A phenylalanine that follows a proline near the start of a helix marked the binding site on the target, a phosphoesterase from Thermoprotei. The binder was a nanobody of 119 residues. All structures and binding effects described here were computed estimates and would need confirmation by experiment.

Target sequence: MRVLIISDTHDNLANLRKFLRVVEALGEPVELVHLGDVISPFTLRTLVEGLPRGSKITIVLGNNDGDPLLLKAIVEDVAEQPVELEICGLKAVAVHGFKSPATTERVVHGLACSGYYDIVLYGHTHKPVLTTVQSKYVVNPGALSGYLTDRATYAVVDCSKRSIEIRDLDSGEVLQTLSLPSRGEA

Starting nanobody: QVQLVESGGGLVQAGGSLRLSCAASGSDFSSSLLGWYRQAPGKQRELVAAISYYGRTAYADSVKGRFTISRDNAKNTVYLQMNSLKPGDTAVYYCNLLEFLTDGQISYWGQGTQVTVSS

Here is the predicted structure of the unmutated complex.
């Protein structure tokens, strides 16, 4: 099972379509987590229709997303942050962000230090992050749009290989990687 | 040329019901996302109900359980059944049709229909 984590698409359809070609090349259904700022119904419809049949999608609402009710009319699993989920048998929490980049990073650090989650996912800052805090994983996939950053990025969690990667959208280059623990180990 | 015509508004006592209709022409109605918005005096326009071309619905918390959105693709018409009306539901109600294009979307709006709920 692969879990694809993207954020901050900001209606960049060209980059979304590049990403969907990467996903199709995997040749199997995926779990997709979008950490917010999609933004429009059209972009969300494009995402959903471009995923392999049988894929699961979870949307965390961001601060610039269009009307949430319109998005909920397209995809069932659209929710306000925080969203709790399981990734590769690990407890995860997904948020978009909290006002400023600095405030977002403080809240995310607090979530990681809580001892309740193994993985903290966040977006908003457009900056890819893959690190640990007290042996807990902190992951920002960066912006799929590539806006306000040097490159468009996304994250891949491979449950079979027990790995997390940040990848460049255009080249496919692995920019950062960490190993996941076995189940029950943090 | 897309046109939206709302009807069914009016004056009703609290606890009563109204059914709004919005007839669309010149659109790809069956593939469109449809919504009912409302705007009370001095307030921002808000979306209260939406329905996709799949038939999936979503509602604002303030109307959930009381309002029902539905669509009839054969008649190119979207409805809002409003039950258990409260004075706070008083507003101009607008129909919105969001049409999906090849590389984007466009919204069309009706002129609005007044709903007044007396206490």
């Amino acid at each position: 099972m692969r879990v694809l984590i993207i954020s901050d698409t900001h209606d960049n359809l060209a980059n979304l379509r590049k990403f969907l070609r990467v996903v199709e090349a995997l040749g199997e259904p995926v779990e997709l987590v979008h950490l917010g700022d999609v933004i429009s119904p059209f972009t969300l419809r494009t995402l959903v229709e471009g995923l392999p049949r049988g894929s699961k999608i979870t949307i965390v609402l961001g601060n610039n997303d269009g009307d949430p009710l319109l998005l909920k009319a397209i995809v069932e699993d659209v929710a306000e942050q925080p969203v709790e989920l399981e990734i590769c048998g690990l407890k995860a929490v997904a948020v978009h962000g909290f006002k400023s980049p600095a405030t977002t990073e403080r809240v995310v650090h607090g979530l990681a230090c809580s001892g309740y989650y193994d993985i903290v996912l966040y977006g908003h800052t457009h900056k890819p992050v893959l690190t640990t805090v007290q042996s807990k994983y902190v992951v920002n996939p960066g912006a799929l749009s590539g806006y306000l950053t040097d490159r468009a990025t996304y994250a891949v969690v491979d449950c079979s290989k027990r790995s997390i990667e940040i990848r460049d959208l255009d080249s496919g280059e692995v920019l950062q990687t960490l190993s996941l623990p076995s189940r029950g180990e943090a | 040329q897309v046109q939206l015509v709302e009807s069914g508004g009016g004056l009703v006592q609290a606890g009563g019901s109204l059914r709004l209709s919005c007839a669309a022409s010149g659109s790809d109605f069956s593939s469109s996302l449809l919504g009912w918005y409302r705007q009370a005096p001095g307030k921002q326009r808000e979306l209260v109900a939406a329905i996709s071309y799949y038939g999936r619905t979503a509602y604002a918390d303030s109307v959930k359980g009381r309002f029902t959105i539905s669509r009839d693709n054969a008649k190119n018409t979207v409805y809002l059944q409003m039950n258990s009306l409260k004075p706070g539901d008083t507003a101009v109600y607008y129909c919105n049709l969001l049409e999906f294009l090849t590389d984007g979307q466009i919204s069309y709006w009706g002129q609005g229909t007044q709903v007044t709920v007396s206490s």

Residues were numbered sequentially along each chain, not by an antibody scheme. Initially, the nanobody's CDR3 covered target P41 and F42, its CDR2 reached target R45, E49 and the stretch from L69 to E76, and its L33 and L47 lay against target L70. Each step tested one swap on the working design, the best found up to that point.

Computationally, the nanobody carrying Q105E in CDR3 bound comparably to the starting design. Glutamate, like glutamine, rested against target F42 and hydrogen-bonded to its backbone, so the added charge appeared to matter little. Q105 was retained.

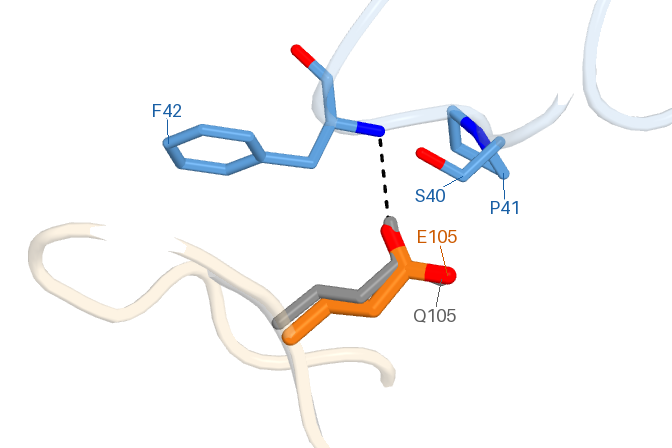
Q105E beside target S40, P41 and F42, with the old side chain gray, the new one orange and target residues blue. Only one of the repeated predictions is pictured each time, with dashes for its possible hydrogen bonds; only those that persist from model to model count as bonds in the text.

The predicted grip of the R56I variant was far looser. In CDR2, arginine had lain along target A73, I74 and E76, forming a salt bridge with E76. Isoleucine gave no reliable bound model, perhaps because it lacked both the reach and the charge. The swap was dropped.

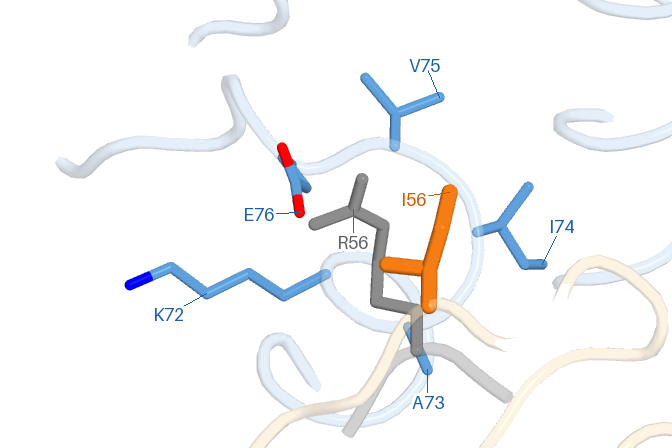
R56I with target K72, A73, I74, V75 and E76.

L98F, in CDR3, probably made a much worse binder. Leucine had rested on target P41, whereas phenylalanine met target L70 instead. The ring may have been too bulky for this space, and L98 stayed.

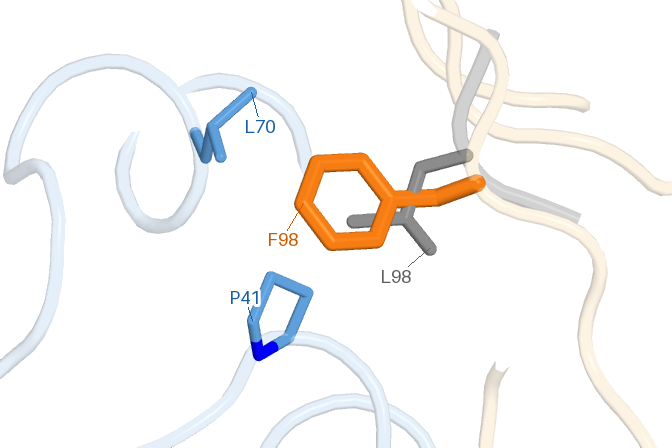
L98F near target P41 and L70.

With S31N in CDR1, the nanobody was computed to bind more favorably. Serine had made no lasting contact, but asparagine hydrogen-bonded to target R45 through both its side chain and its backbone. An amide oxygen is a good acceptor for arginine, which plausibly explained the gain. This variant became the working design.

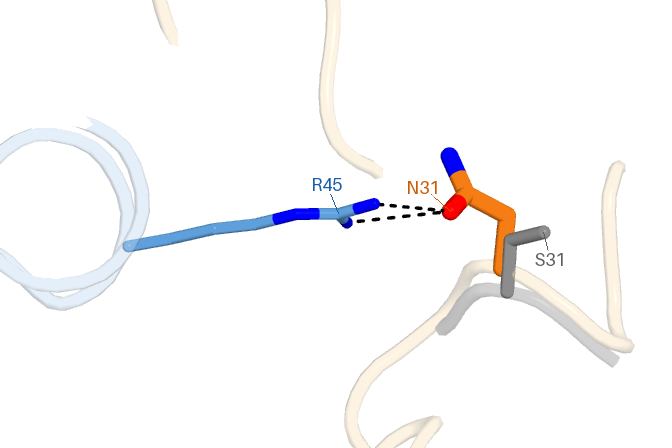
S31N alongside target R45.

T102H left the modelled grip essentially unchanged. Both threonine and histidine at this CDR3 position only grazed target R17 and F42, and the swap was not kept.

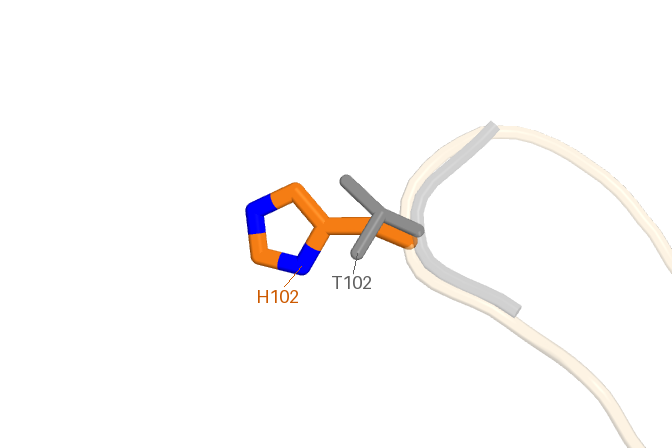
T102H, with no target residue near enough to be drawn.

A58F, in CDR2, was predicted to bind far worse. Alanine had fitted against target L69, K72 and A73, while phenylalanine yielded no dependable complex. There was probably no room for a ring so close to the target helix, and A58 remained.

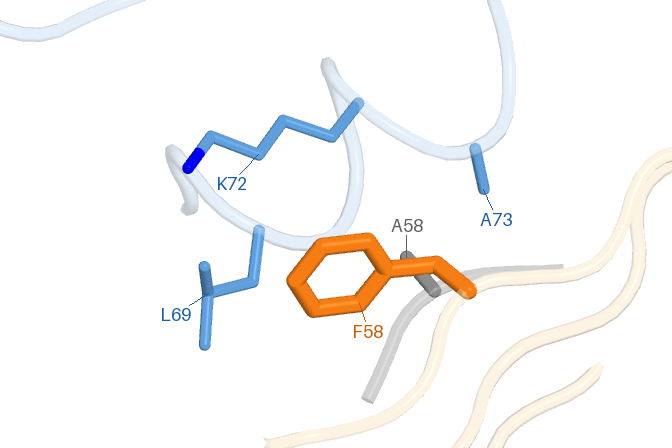
A58F facing target L69, K72 and A73.

In the calculations, Y53E in CDR2 bound about as well as the working design. Tyrosine's packing against target R45 gave way to a salt bridge with it. However, the glutamate also sat near the like-charged target E49, and nanobody N31 lost its backbone hydrogen bond to R45. Gain and losses may have cancelled, and the swap was set aside.

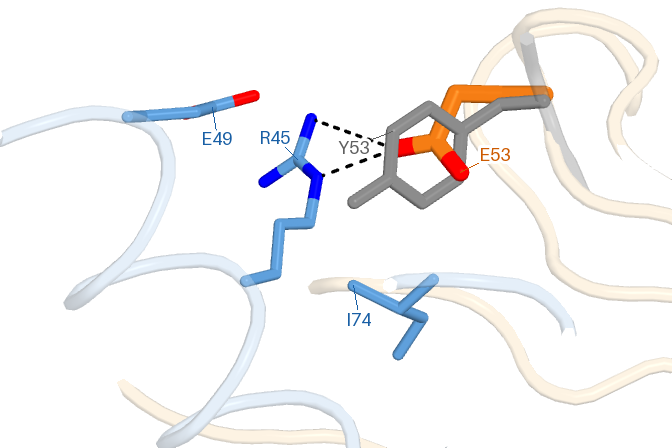
Y53E with target R45, E49 and I74.

Y53K loosened the predicted grip. Lysine still lay against target R45 and formed a salt bridge with target E49, but it brought a positive charge close to the arginine. Either charge at this position thus seemed to meet both a partner and a source of repulsion. Y53 was retained.

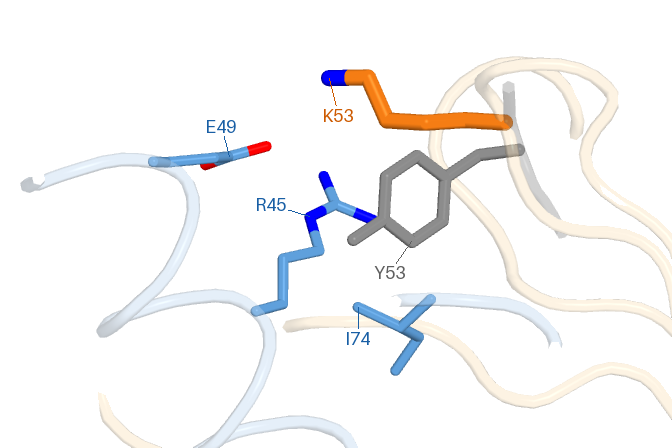
Y53K with target R45, E49 and I74.

G104L, in CDR3, probably gave a worse binder and was discarded. Glycine and leucine each made only glancing contact with target F42, so the contacts did not explain the loss. The loop may have relied on the backbone freedom of glycine.

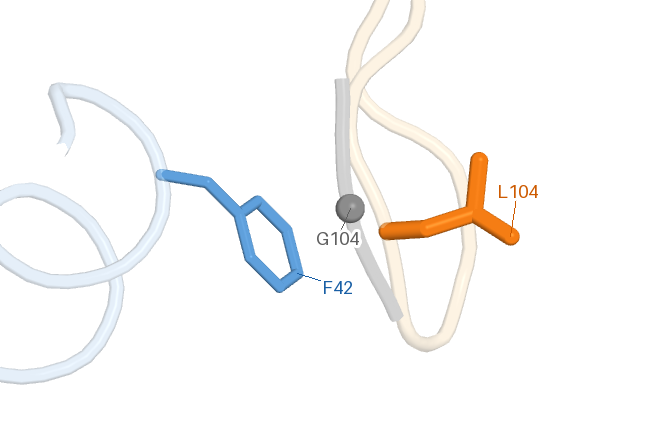
G104L near target F42.

L98F, tested again now that N31 was present, was computed to bind less favorably than the working design. This time the ring reached both target P41 and L70. The penalty was smaller than before, but broader contact still brought no benefit, and the swap was rejected.

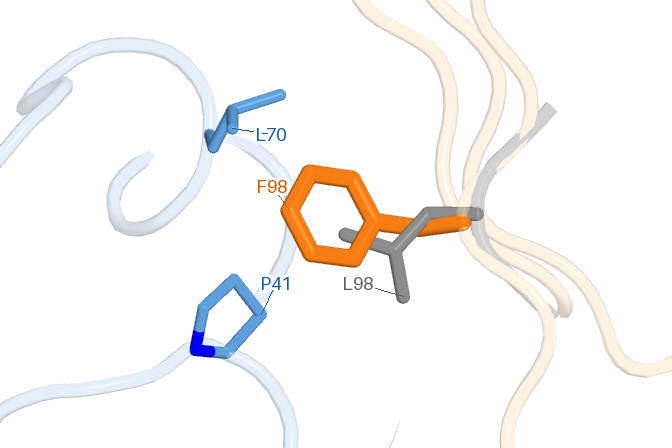
L98F in the N31 design, with target P41 and L70.

The expected grip of the A50V variant was looser. In CDR2, alanine had only brushed target L69, L70 and A73, and valine pressed against them all. Nanobody L33 exchanged its contact with target P41 for one with I74, nanobody A58 left target A73, and N31 lost its backbone hydrogen bond to target R45. The added bulk appeared to shift the fit of the nanobody, so A50 stayed.

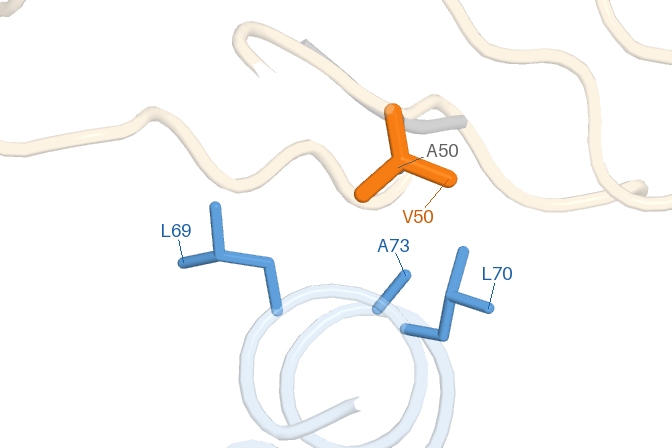
A50V facing target L69, L70 and A73.

L98V was predicted to be a neutral change. The shorter valine gave up leucine's contact with target P41 and formed no stable replacement. That contact therefore seemed dispensable, with excess bulk at this position costing more than a gap. The swap was not adopted.

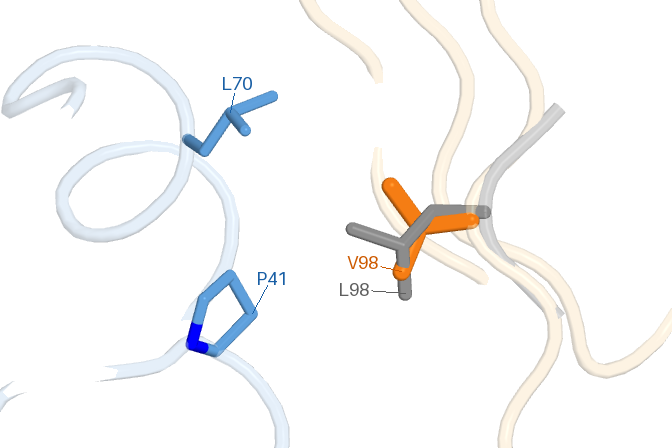
L98V near target P41 and L70.

Computationally, the nanobody carrying Y53W bound more favorably than the working design. Tryptophan preserved the packing on target R45 and extended it to target I74. Its broad, uncharged ring probably suited both the arginine and the hydrophobic isoleucine, without the repulsion that glutamate and lysine had met. Y53W joined S31N in the working design.

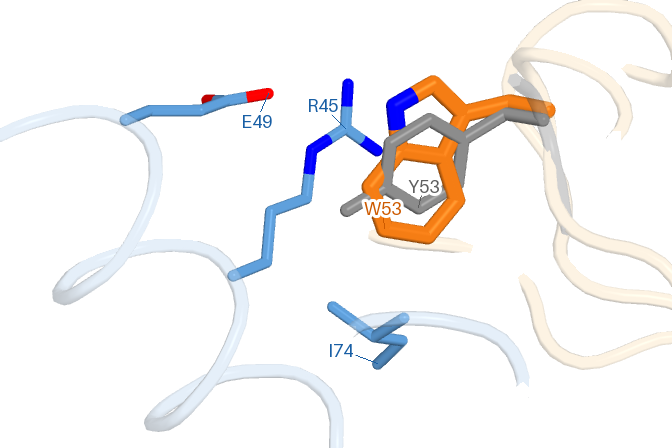
Y53W with target R45, E49 and I74.

With T102R, the modelled grip was neither tighter nor looser. Threonine had skimmed target F42, and arginine did no more than skim F42 and target R17. As with histidine, the position appeared too peripheral to matter, and T102 remained.

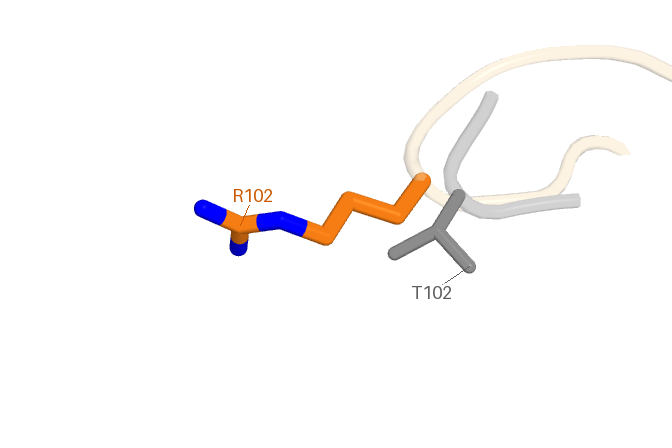
T102R, with no target residue within drawing range.

L98I was probably neutral for binding and was not kept. Isoleucine touched target P41 and L70 only lightly, where leucine had rested on P41. Together with valine, it suggested that this position tolerated several aliphatic shapes.

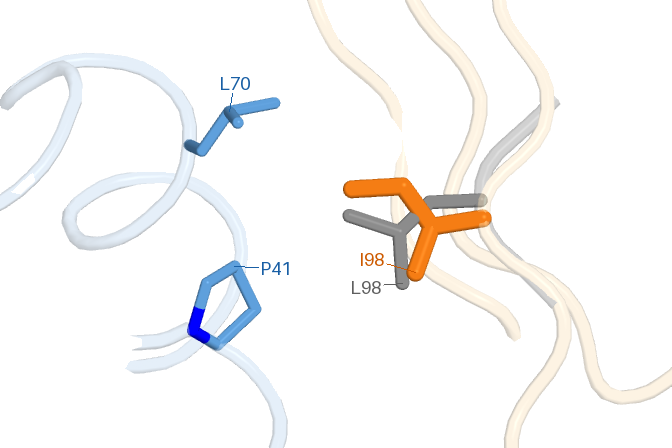
L98I near target P41 and L70.

The nanobody with Y54T in CDR2 was computed to bind comparably to the working design. Tyrosine had lain against target I74 and hydrogen-bonded to its backbone, whereas threonine made no persistent contact. Nanobody R56 also lost its hydrogen bond to the backbone of target K72 and its contact with target V75. The contacts did not explain why these losses cost so little. Y54 was retained.

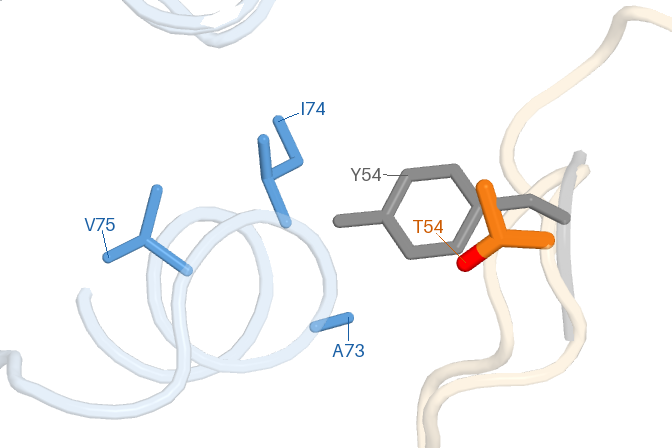
Y54T beside target A73, I74 and V75.

Q105W made the predicted grip far looser and was dropped. Tryptophan lay against target S40 and F42 but lacked the hydrogen bond to the F42 backbone. Glutamine and glutamate had both made that bond, so its loss was a likely cause, although the bulk of the ring may also have contributed.

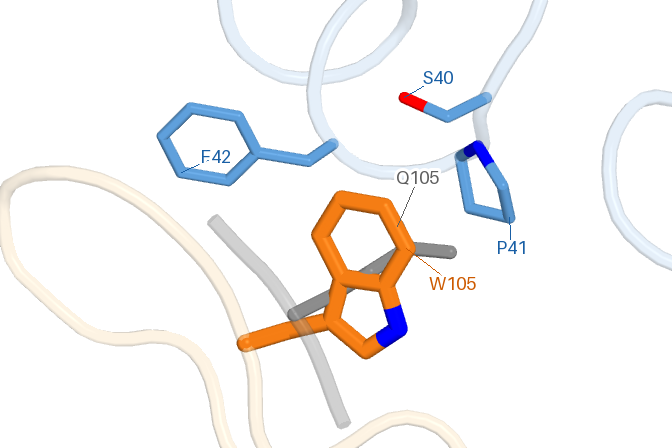
Q105W beside target S40, P41 and F42.

The best design overall carried S31N and Y53W. It was predicted to bind far better than the starting nanobody, and its interface was modelled with confidence.

Final nanobody: QVQLVESGGGLVQAGGSLRLSCAASGSDFSNSLLGWYRQAPGKQRELVAAISWYGRTAYADSVKGRFTISRDNAKNTVYLQMNSLKPGDTAVYYCNLLEFLTDGQISYWGQGTQVTVSS

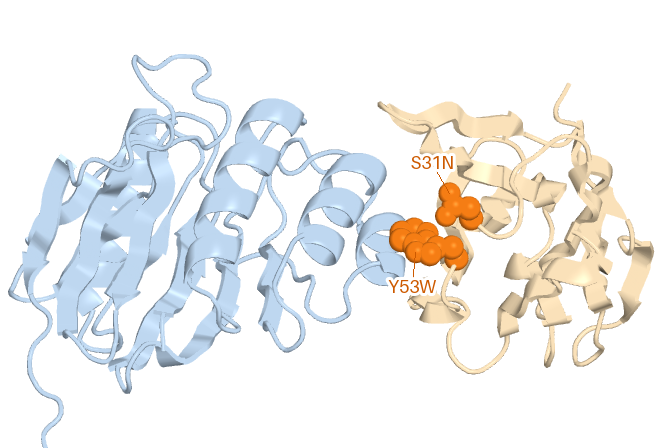
The final complex, with the target pale blue, the nanobody pale orange and the side chains changed from the start shown as orange spheres.

Overall, the predictions favored a binder that engaged target R45 with uncharged groups: a hydrogen-bonding amide at nanobody position 31 and a large aromatic ring at 53 that also reached target I74. At target F42, they favored glutamine or glutamate at nanobody position 105, able to bond to the backbone. Along target K72 to E76, they favored the long arginine at 56, although its initial salt bridge was absent from the final model. Nanobody L33, L47 and F100 supplied hydrophobic contact across target P41, F42, L69 and L70, but were never varied. Position 98 accepted leucine, isoleucine or valine, and positions 54 and 102 tolerated the swaps tried.

The predictions disfavored enlarging the nanobody's alanines at 50 and 58, which faced the target helix bearing L69 and A73, or its glycine at 104. They also argued against phenylalanine at 98, tryptophan at 105, isoleucine at 56 and a positive charge at 53, next to target R45.